Client: My target is a DUF4065 domain-containing protein from Gordonibacter urolithinfaciens: MLSMIRWSQERDHGKEDSMNRRYSAREVAHHIVDLCARESEPVSNLQLQKILYFVQQQYARETGGLLFDDSFEAWQYGPVQPGVYREYASLGGAKIRKVYGGSALASDATASCVVDSVTRRWRSQNPWRLVDATHVKGSPWDRTYRGGLGNHHVIDNAYFLDNAAV

My starting design is this 69-residue minibinder: MPPLSPPERPRRERLIRRLRALIRRFAAARTPEARKEIKDQFYEVLERLPDMEVAMPLYDEFKAVEDAQ

Co-folded model of the target and the binder:
């Protein structure tokens, strides 16, 4: 008798925890890389960095929260997550063809939907349009980079939550 | 410093000339529609350059003109 009621309460509590769960930037990056490789549209490290940034923006817009706490830095040609960047740096500009075979996001429909839709929208775009799209005035990158004064400075995660940053 | 192969060097030079001409046209453009069309052409040509280090200075020149407007 208690199993059905308890299961329902645990499901509701679990949903609330799932909506507030944060991942690492590496976990999200692995999901993106794996998706793109499996769909035969692999991305470079440059593309990955911009897509990761757009994912965080879109996730914040849709949910009011952050998908991951790892911070970006404001580089000249757009935002970079240093840990993710270093993981693929040896490939230079080559496409990342790694297949991980699983994802920490697999059971999180909200996160997976945001990540997949953003990834599919941007991965086929001209790389310079990705760079240009990160440079929009008032964006988290722009507020940090400030024409070069903030080069390699950490982008405050609060900027992704602030609607005025768009 | 290894040079580009003979077929690549003339193609690269033609692309750079086109990009610089597009920058000048962009600087002279007076309407949002003309600026958008020229910007679209600029990015299309810029993507054809063989590597990022060749393309970066041209991207920087274009953005400097855009920011001045």

Where does it sit?

Consultant: Its second and third helices meet the target's helical stretch from P127 to H135, the preceding N126, and a loop carrying Q76 and Y77. All structures and effects here come from a prediction model, so real binding may differ. Each trial makes substitutions in the best binder so far, the template.

Client: Binder Y43, in helix 2, lies against target W128, R129 and D132, and hydrogen-bonds to D132 and, through a backbone contact, N126. Say we engineer in Y43E. Gain, loss, or no real change?

Consultant: A large predicted loss, with no reliable binding pose. Glutamate probably cannot replace the ring's broad packing, and it brings negative charge near D132.

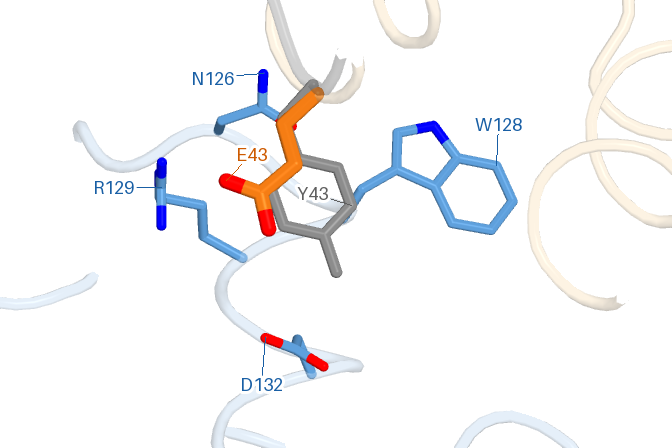
Y43E overlaid on the template's pose by target N126, W128, R129 and D132, with the old side chain gray, the new orange and target residues blue. Only one of the repeated predictions is pictured each time, with dashes for its possible hydrogen bonds; the discussion ignores those that don't recur across predictions.

Client: Binder L46, also in helix 2, rests on target W128. Does L46W enhance binding?

Consultant: No, it is predicted to reduce binding sharply, and the model cannot place the binder confidently. The indole may be too bulky for the space.

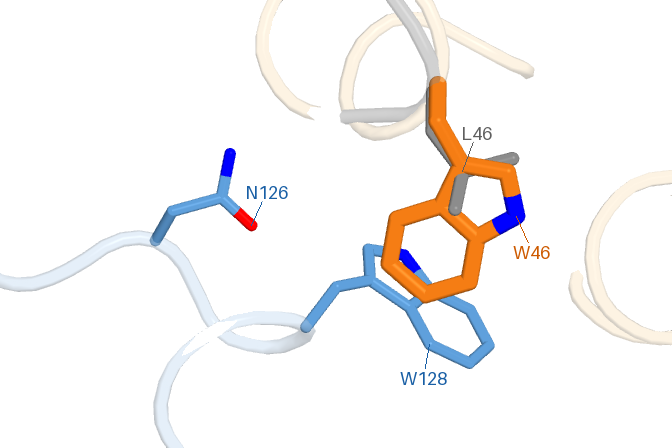
L46W overlaid on the template's pose, with target N126 and W128.

Client: Back to the tyrosine covering target W128, R129 and D132. Is Y43G tolerated without loss of affinity?

Consultant: No, much of the predicted affinity is lost, and no dependable pose emerges. Glycine removes the whole side chain and may also loosen the helix.

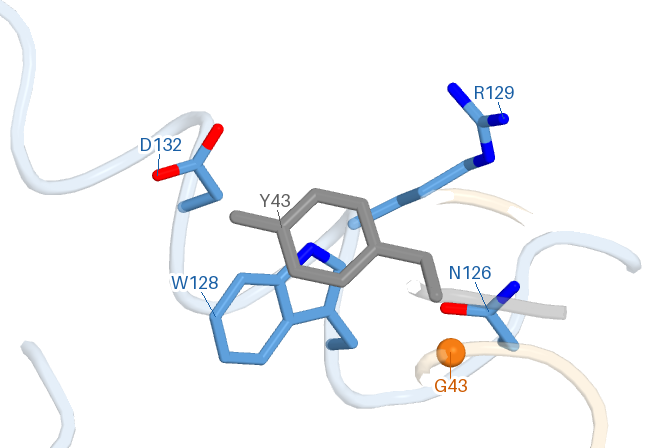
Y43G beside target N126, W128, R129 and D132.

Client: Say we make L46F, at the leucine touching target W128. Gain, loss, or no real change?

Consultant: A heavy loss in the model, with the docking uncertain. Both aromatics fare badly despite being hydrophobic, which suggests this spot needs leucine's smaller, branched shape.

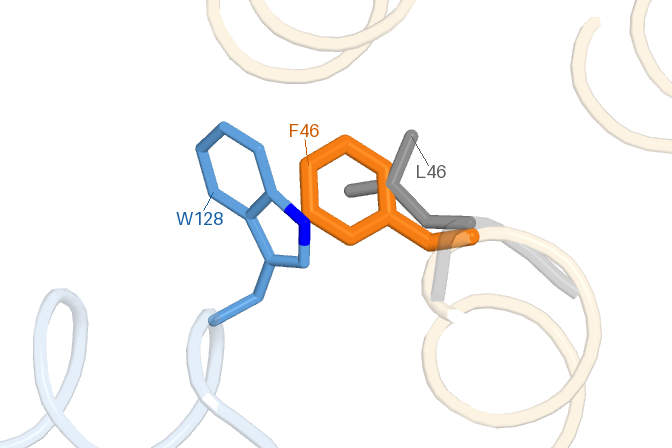
L46F overlaid on the template's pose, with target W128.

Client: Binder Y59, in helix 3, packs against target Y77, W128 and V131. Does Y59Q enhance binding?

Consultant: No, computed binding falls steeply and no convincing complex forms. A flexible, polar glutamine is probably a poor cover for that largely hydrophobic patch.

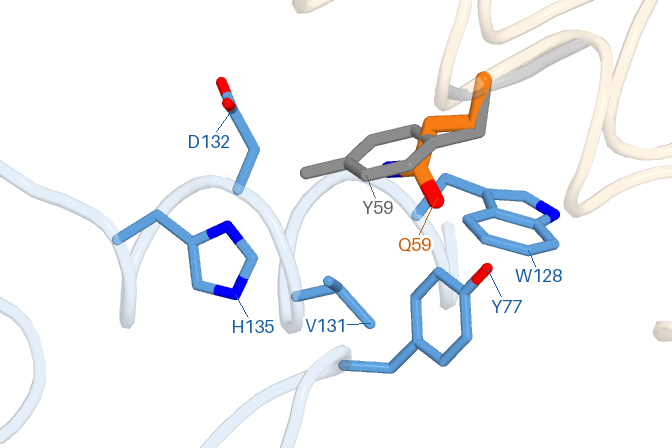
Y59Q overlaid on the template's pose, with target Y77, W128, V131, D132 and H135.

Client: Binder E47, in helix 2, hydrogen-bonds to target N126 and touches both it and P127. Is E47Q tolerated?

Consultant: Yes, and predicted affinity even improves, so E47Q enters the template. Q47 keeps only the packing against N126, so the contacts don't explain the gain. Perhaps a neutral amide is easier to partly bury than a carboxylate.

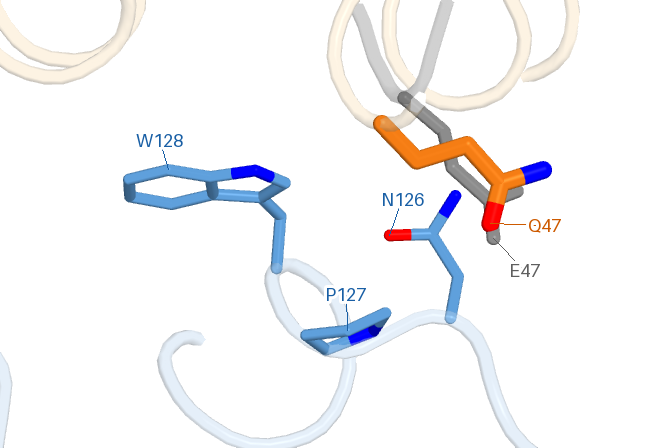
E47Q beside target N126, P127 and W128.

Client: Say we combine Y43L, A55K and K63P. Y43 covers target W128, R129 and D132, A55 touches W128, and K63 forms a salt bridge with D132. Gain, loss, or no real change?

Consultant: A large expected loss, with no trustworthy pose. The missing ring, a lysine crowding W128 or a proline disrupting helix 3 could each contribute, and this trial cannot separate them.

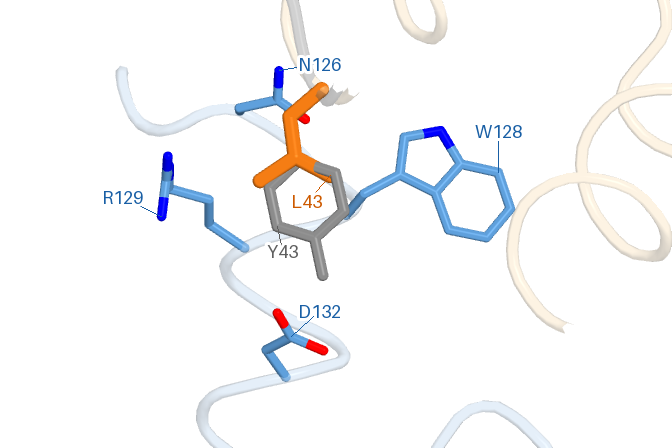
Y43L overlaid on the template's pose, with target N126, W128, R129 and D132.

Client: Binder P2, in a loop, and L15, in helix 1, have no steady target contact, while M56 in helix 3 leans on target Y77. Do P2I, L15N and M56D together enhance binding?

Consultant: No, modelled binding is far weaker and the placement is unreliable. Aspartate may suit the aromatic neighbor poorly, or L15N may disturb the binder's fold.

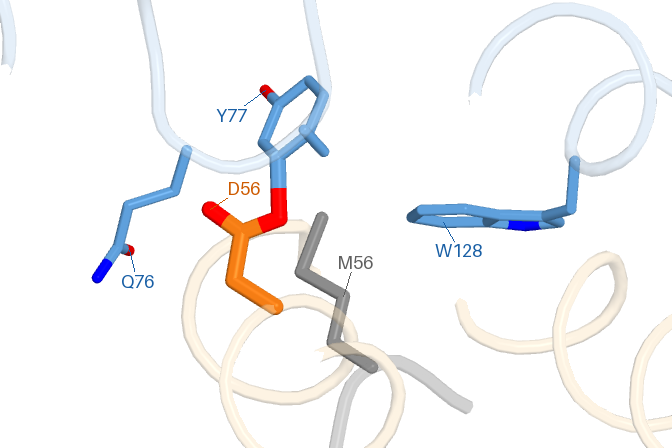
M56D beside target Q76, Y77 and W128.

Client: Is Y43V tolerated, at the tyrosine that spans target W128 and D132?

Consultant: No, predicted affinity drops greatly, again without a settled pose. Glutamate, glycine and valine all fall short here, so the position probably needs tyrosine's reach and flat surface, and perhaps its hydroxyl.

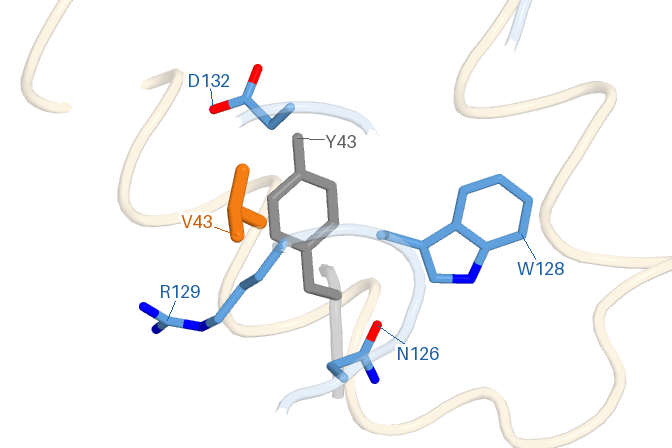
Y43V beside target N126, W128, R129 and D132.

Client: Say we make M56Y, at the methionine resting on target Y77. Gain, loss, or no real change?

Consultant: A predicted gain, and it joins E47Q in the template. Y56 keeps the Y77 contact and also reaches target W128. Its ring probably fills the space between those aromatics better than methionine does.

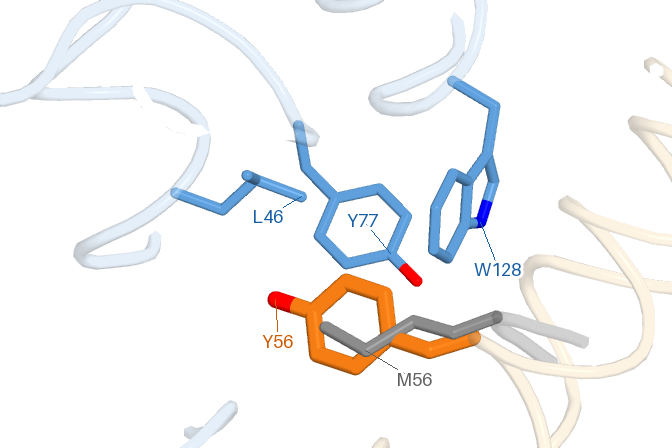
M56Y beside target L46, Y77 and W128.

Client: Does P2I alone, at the loop proline with no lasting target contact, enhance binding?

Consultant: No, predicted binding is essentially unaltered, so the template stands. Isoleucine makes no steady contact either. This suggests the earlier combined loss comes from L15N, M56D or both.

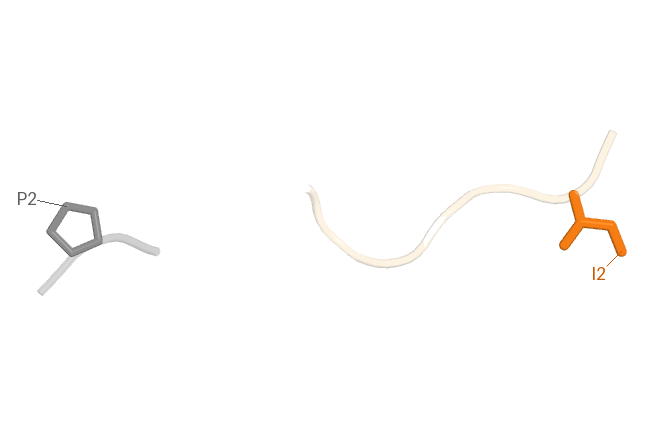
P2I with the old binder overlaid on the new pose, and no target residue close enough to draw.

Client: Binder E44 grazes target N126, and Y56 packs on Y77 and W128. Y59 meets those aromatics and V131, and in this template hydrogen-bonds to D132. Are E44R, Y56T and Y59L tolerated together?

Consultant: No, expected affinity falls a long way, and the model finds no firm pose. Removing both rings plausibly strips the packing around Y77 and W128, though no single substitution can be blamed yet.

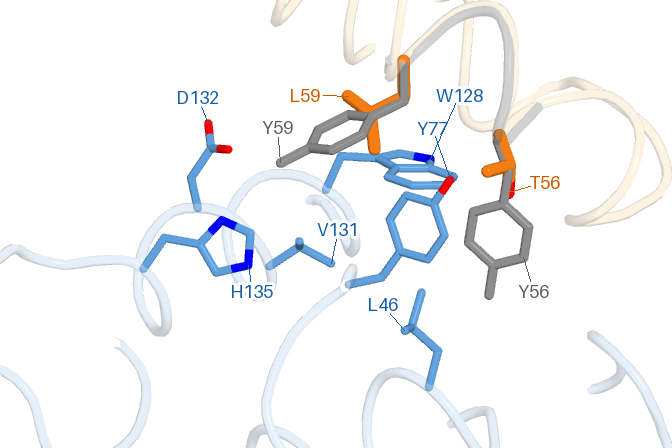
Y59L and Y56T overlaid on the template's pose, with target L46, Y77, W128, V131, D132 and H135.

Client: Binder K39 forms a salt bridge with target D132 while sitting near the like-charged R129. D40 pairs with R129, and L46 touches W128. Say we make K39F, D40Q and L46Q. Gain, loss, or no real change?

Consultant: A severe computed loss, with the binder's position in doubt. The salt bridges from K39 and D40 become impossible and a hydrophobic contact turns polar, any of which could matter.

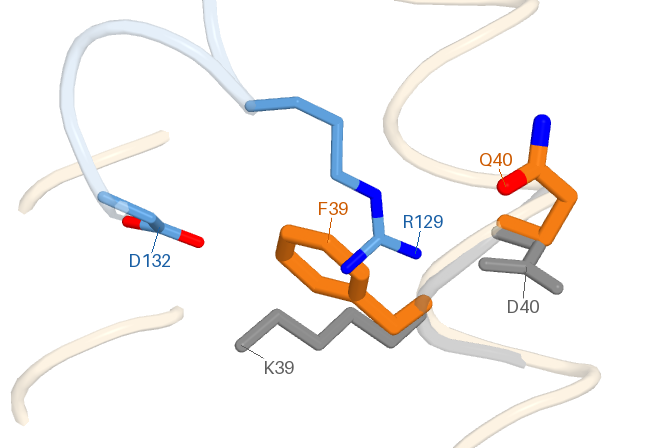
K39F and D40Q overlaid on the template's pose, with target R129 and D132.

Client: Binder P2 and helix 1's A21 make no steady target contact, and M52 in helix 3 lies on target W128. Do P2I, A21P and M52L together enhance binding?

Consultant: Yes, they enhance predicted binding, and all three enter the template. L52 touches target G93 as well as W128, while I2 and P21 still lack steady contacts. A snugger leucine is a plausible reason, and P2I alone is neutral, but nothing separates M52L from A21P.

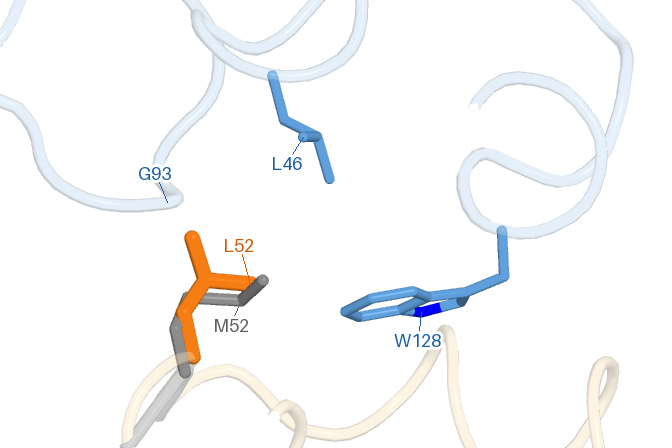
M52L beside target L46, G93 and W128.

Client: Binder R48, in helix 2, has no consistent target contact. Is R48E tolerated?

Consultant: Yes, with predicted affinity about unchanged, and it is not carried forward. E48 makes no steady contact either, which probably explains why reversing the charge matters little. Binder Q47 gains a hydrogen bond to target N126, without evident benefit.

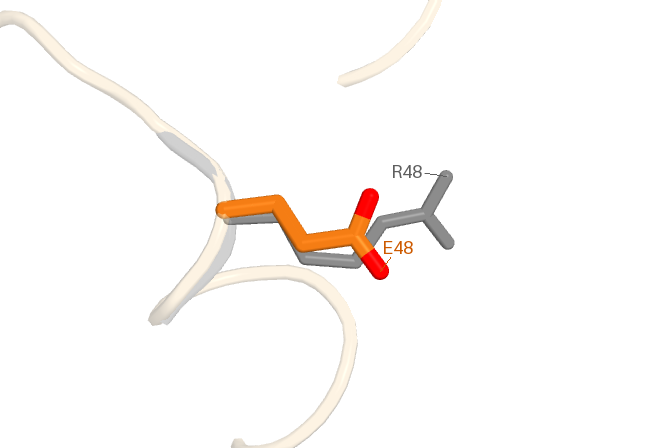
R48E, with no target residue close enough to draw.

Client: Say we make Y43D, A55G and D60P. Y43 covers target W128, R129 and D132, A55 touches W128, and D60 hydrogen-bonds to Q76 and Y77 while packing on Y77. Gain, loss, or no real change?

Consultant: A major predicted loss, leaving no credible pose. Y43D removes a ring that already seems important, and glycine and proline may destabilize helix 3. Their shares are unknown.

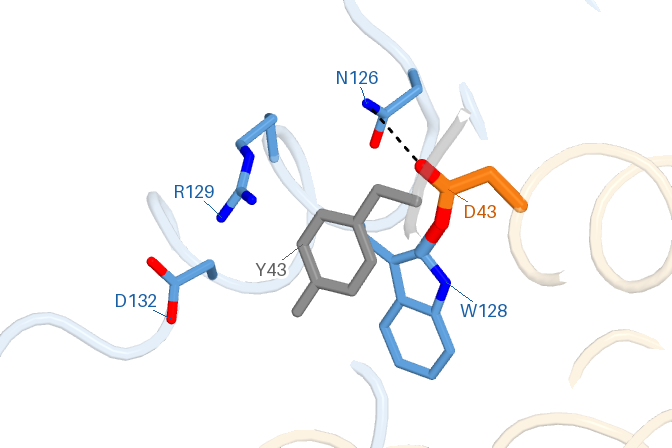
Y43D beside target N126, W128, R129 and D132.

Client: Does E44R alone, at the glutamate brushing target N126, enhance binding?

Consultant: No, modelled binding stays about level, and the template keeps E44. Arginine also only skims N126, and binder Q47 again picks up its hydrogen bond there. The position seems peripheral, which points to Y56T, Y59L or both in that earlier loss.

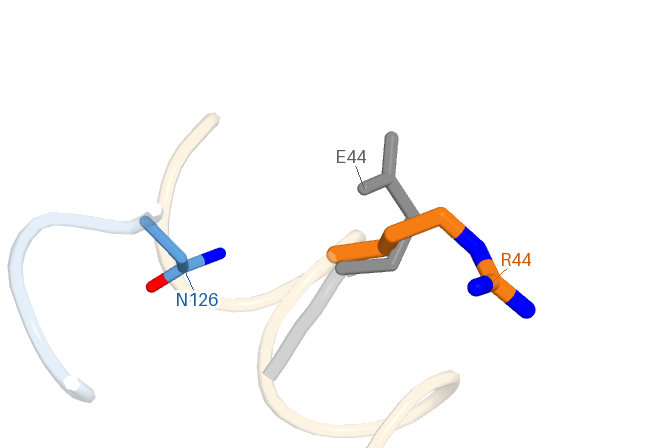
E44R beside target N126.

Client: Is A55G tolerated by itself, at the helix 3 alanine touching target W128?

Consultant: No, predicted affinity falls sharply. G55 scarcely reaches W128. Alanine's methyl probably completes a tight fit against the indole, and glycine may also weaken the helix.

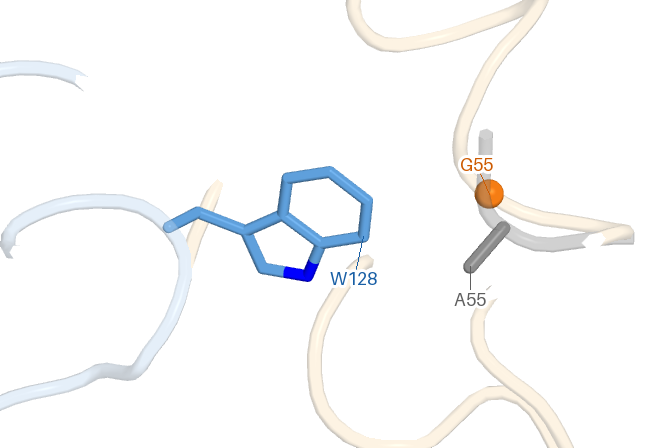
A55G beside target W128.

Client: Binder Y59 packs on target Y77, W128 and V131 and hydrogen-bonds to D132. Say we make Y59F. Gain, loss, or no real change?

Consultant: A large predicted loss. F59 keeps the packing and adds target H135, but the hydrogen bond is gone, and binder E66 sits near the like-charged D132. Taken with Y59Q, this suggests the position needs both ring and hydroxyl.

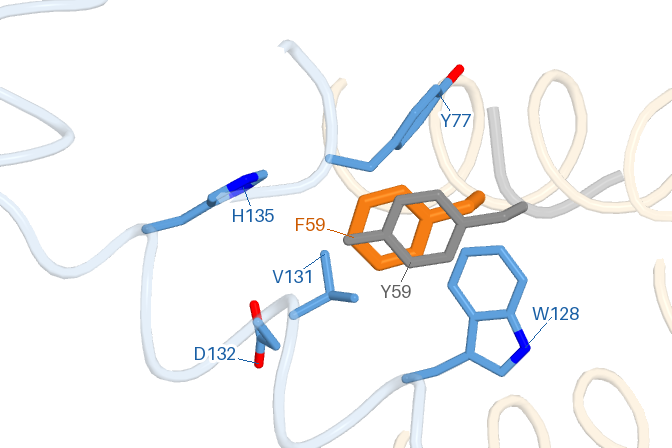
Y59F beside target Y77, W128, V131, D132 and H135.

Client: Which design comes out best overall?

Consultant: The template carrying P2I, A21P, E47Q, M52L and M56Y. It is predicted to bind far better than the start, with a confidently modelled interface. Its sequence is: MIPLSPPERPRRERLIRRLRPLIRRFAAARTPEARKEIKDQFYEVLQRLPDLEVAYPLYDEFKAVEDAQ

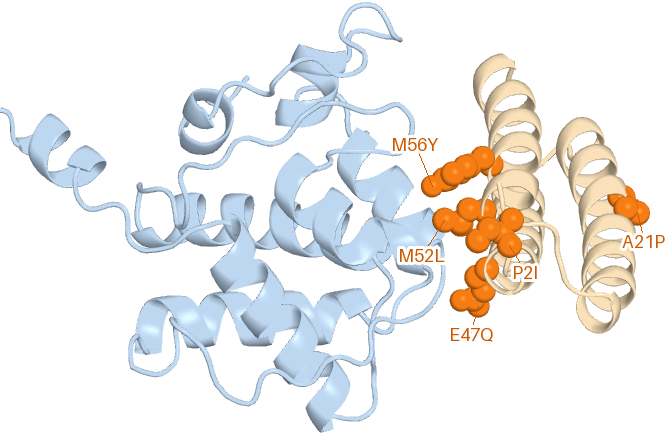
The final complex, with the target pale blue, the binder pale orange and side chains that differ from the start as orange spheres.

Client: So what does this target want from a binder?

Consultant: The predictions favor close packing around target W128, with a particular shape at each binder position: tyrosine at 43, leucine at 46, alanine at 55, and tyrosines at 56 and 59 that also meet target Y77. Y43 and Y59 hydrogen-bond to target D132 as well. Neutral glutamine is favored over glutamate at 47, and leucine suits 52, though its benefit is not isolated.

Around that core, binder K39 and K63 pair with target D132, D40 with R129, and D60 with Q76 and Y77. These change only in combinations, so their individual worth is uncertain. Binder positions 2, 44 and 48 accept the substitutions tried.

The predictions argue against shrinking Y43, putting aromatics at 46, removing the methyl at 55, or giving up either the ring or the hydroxyl at 59.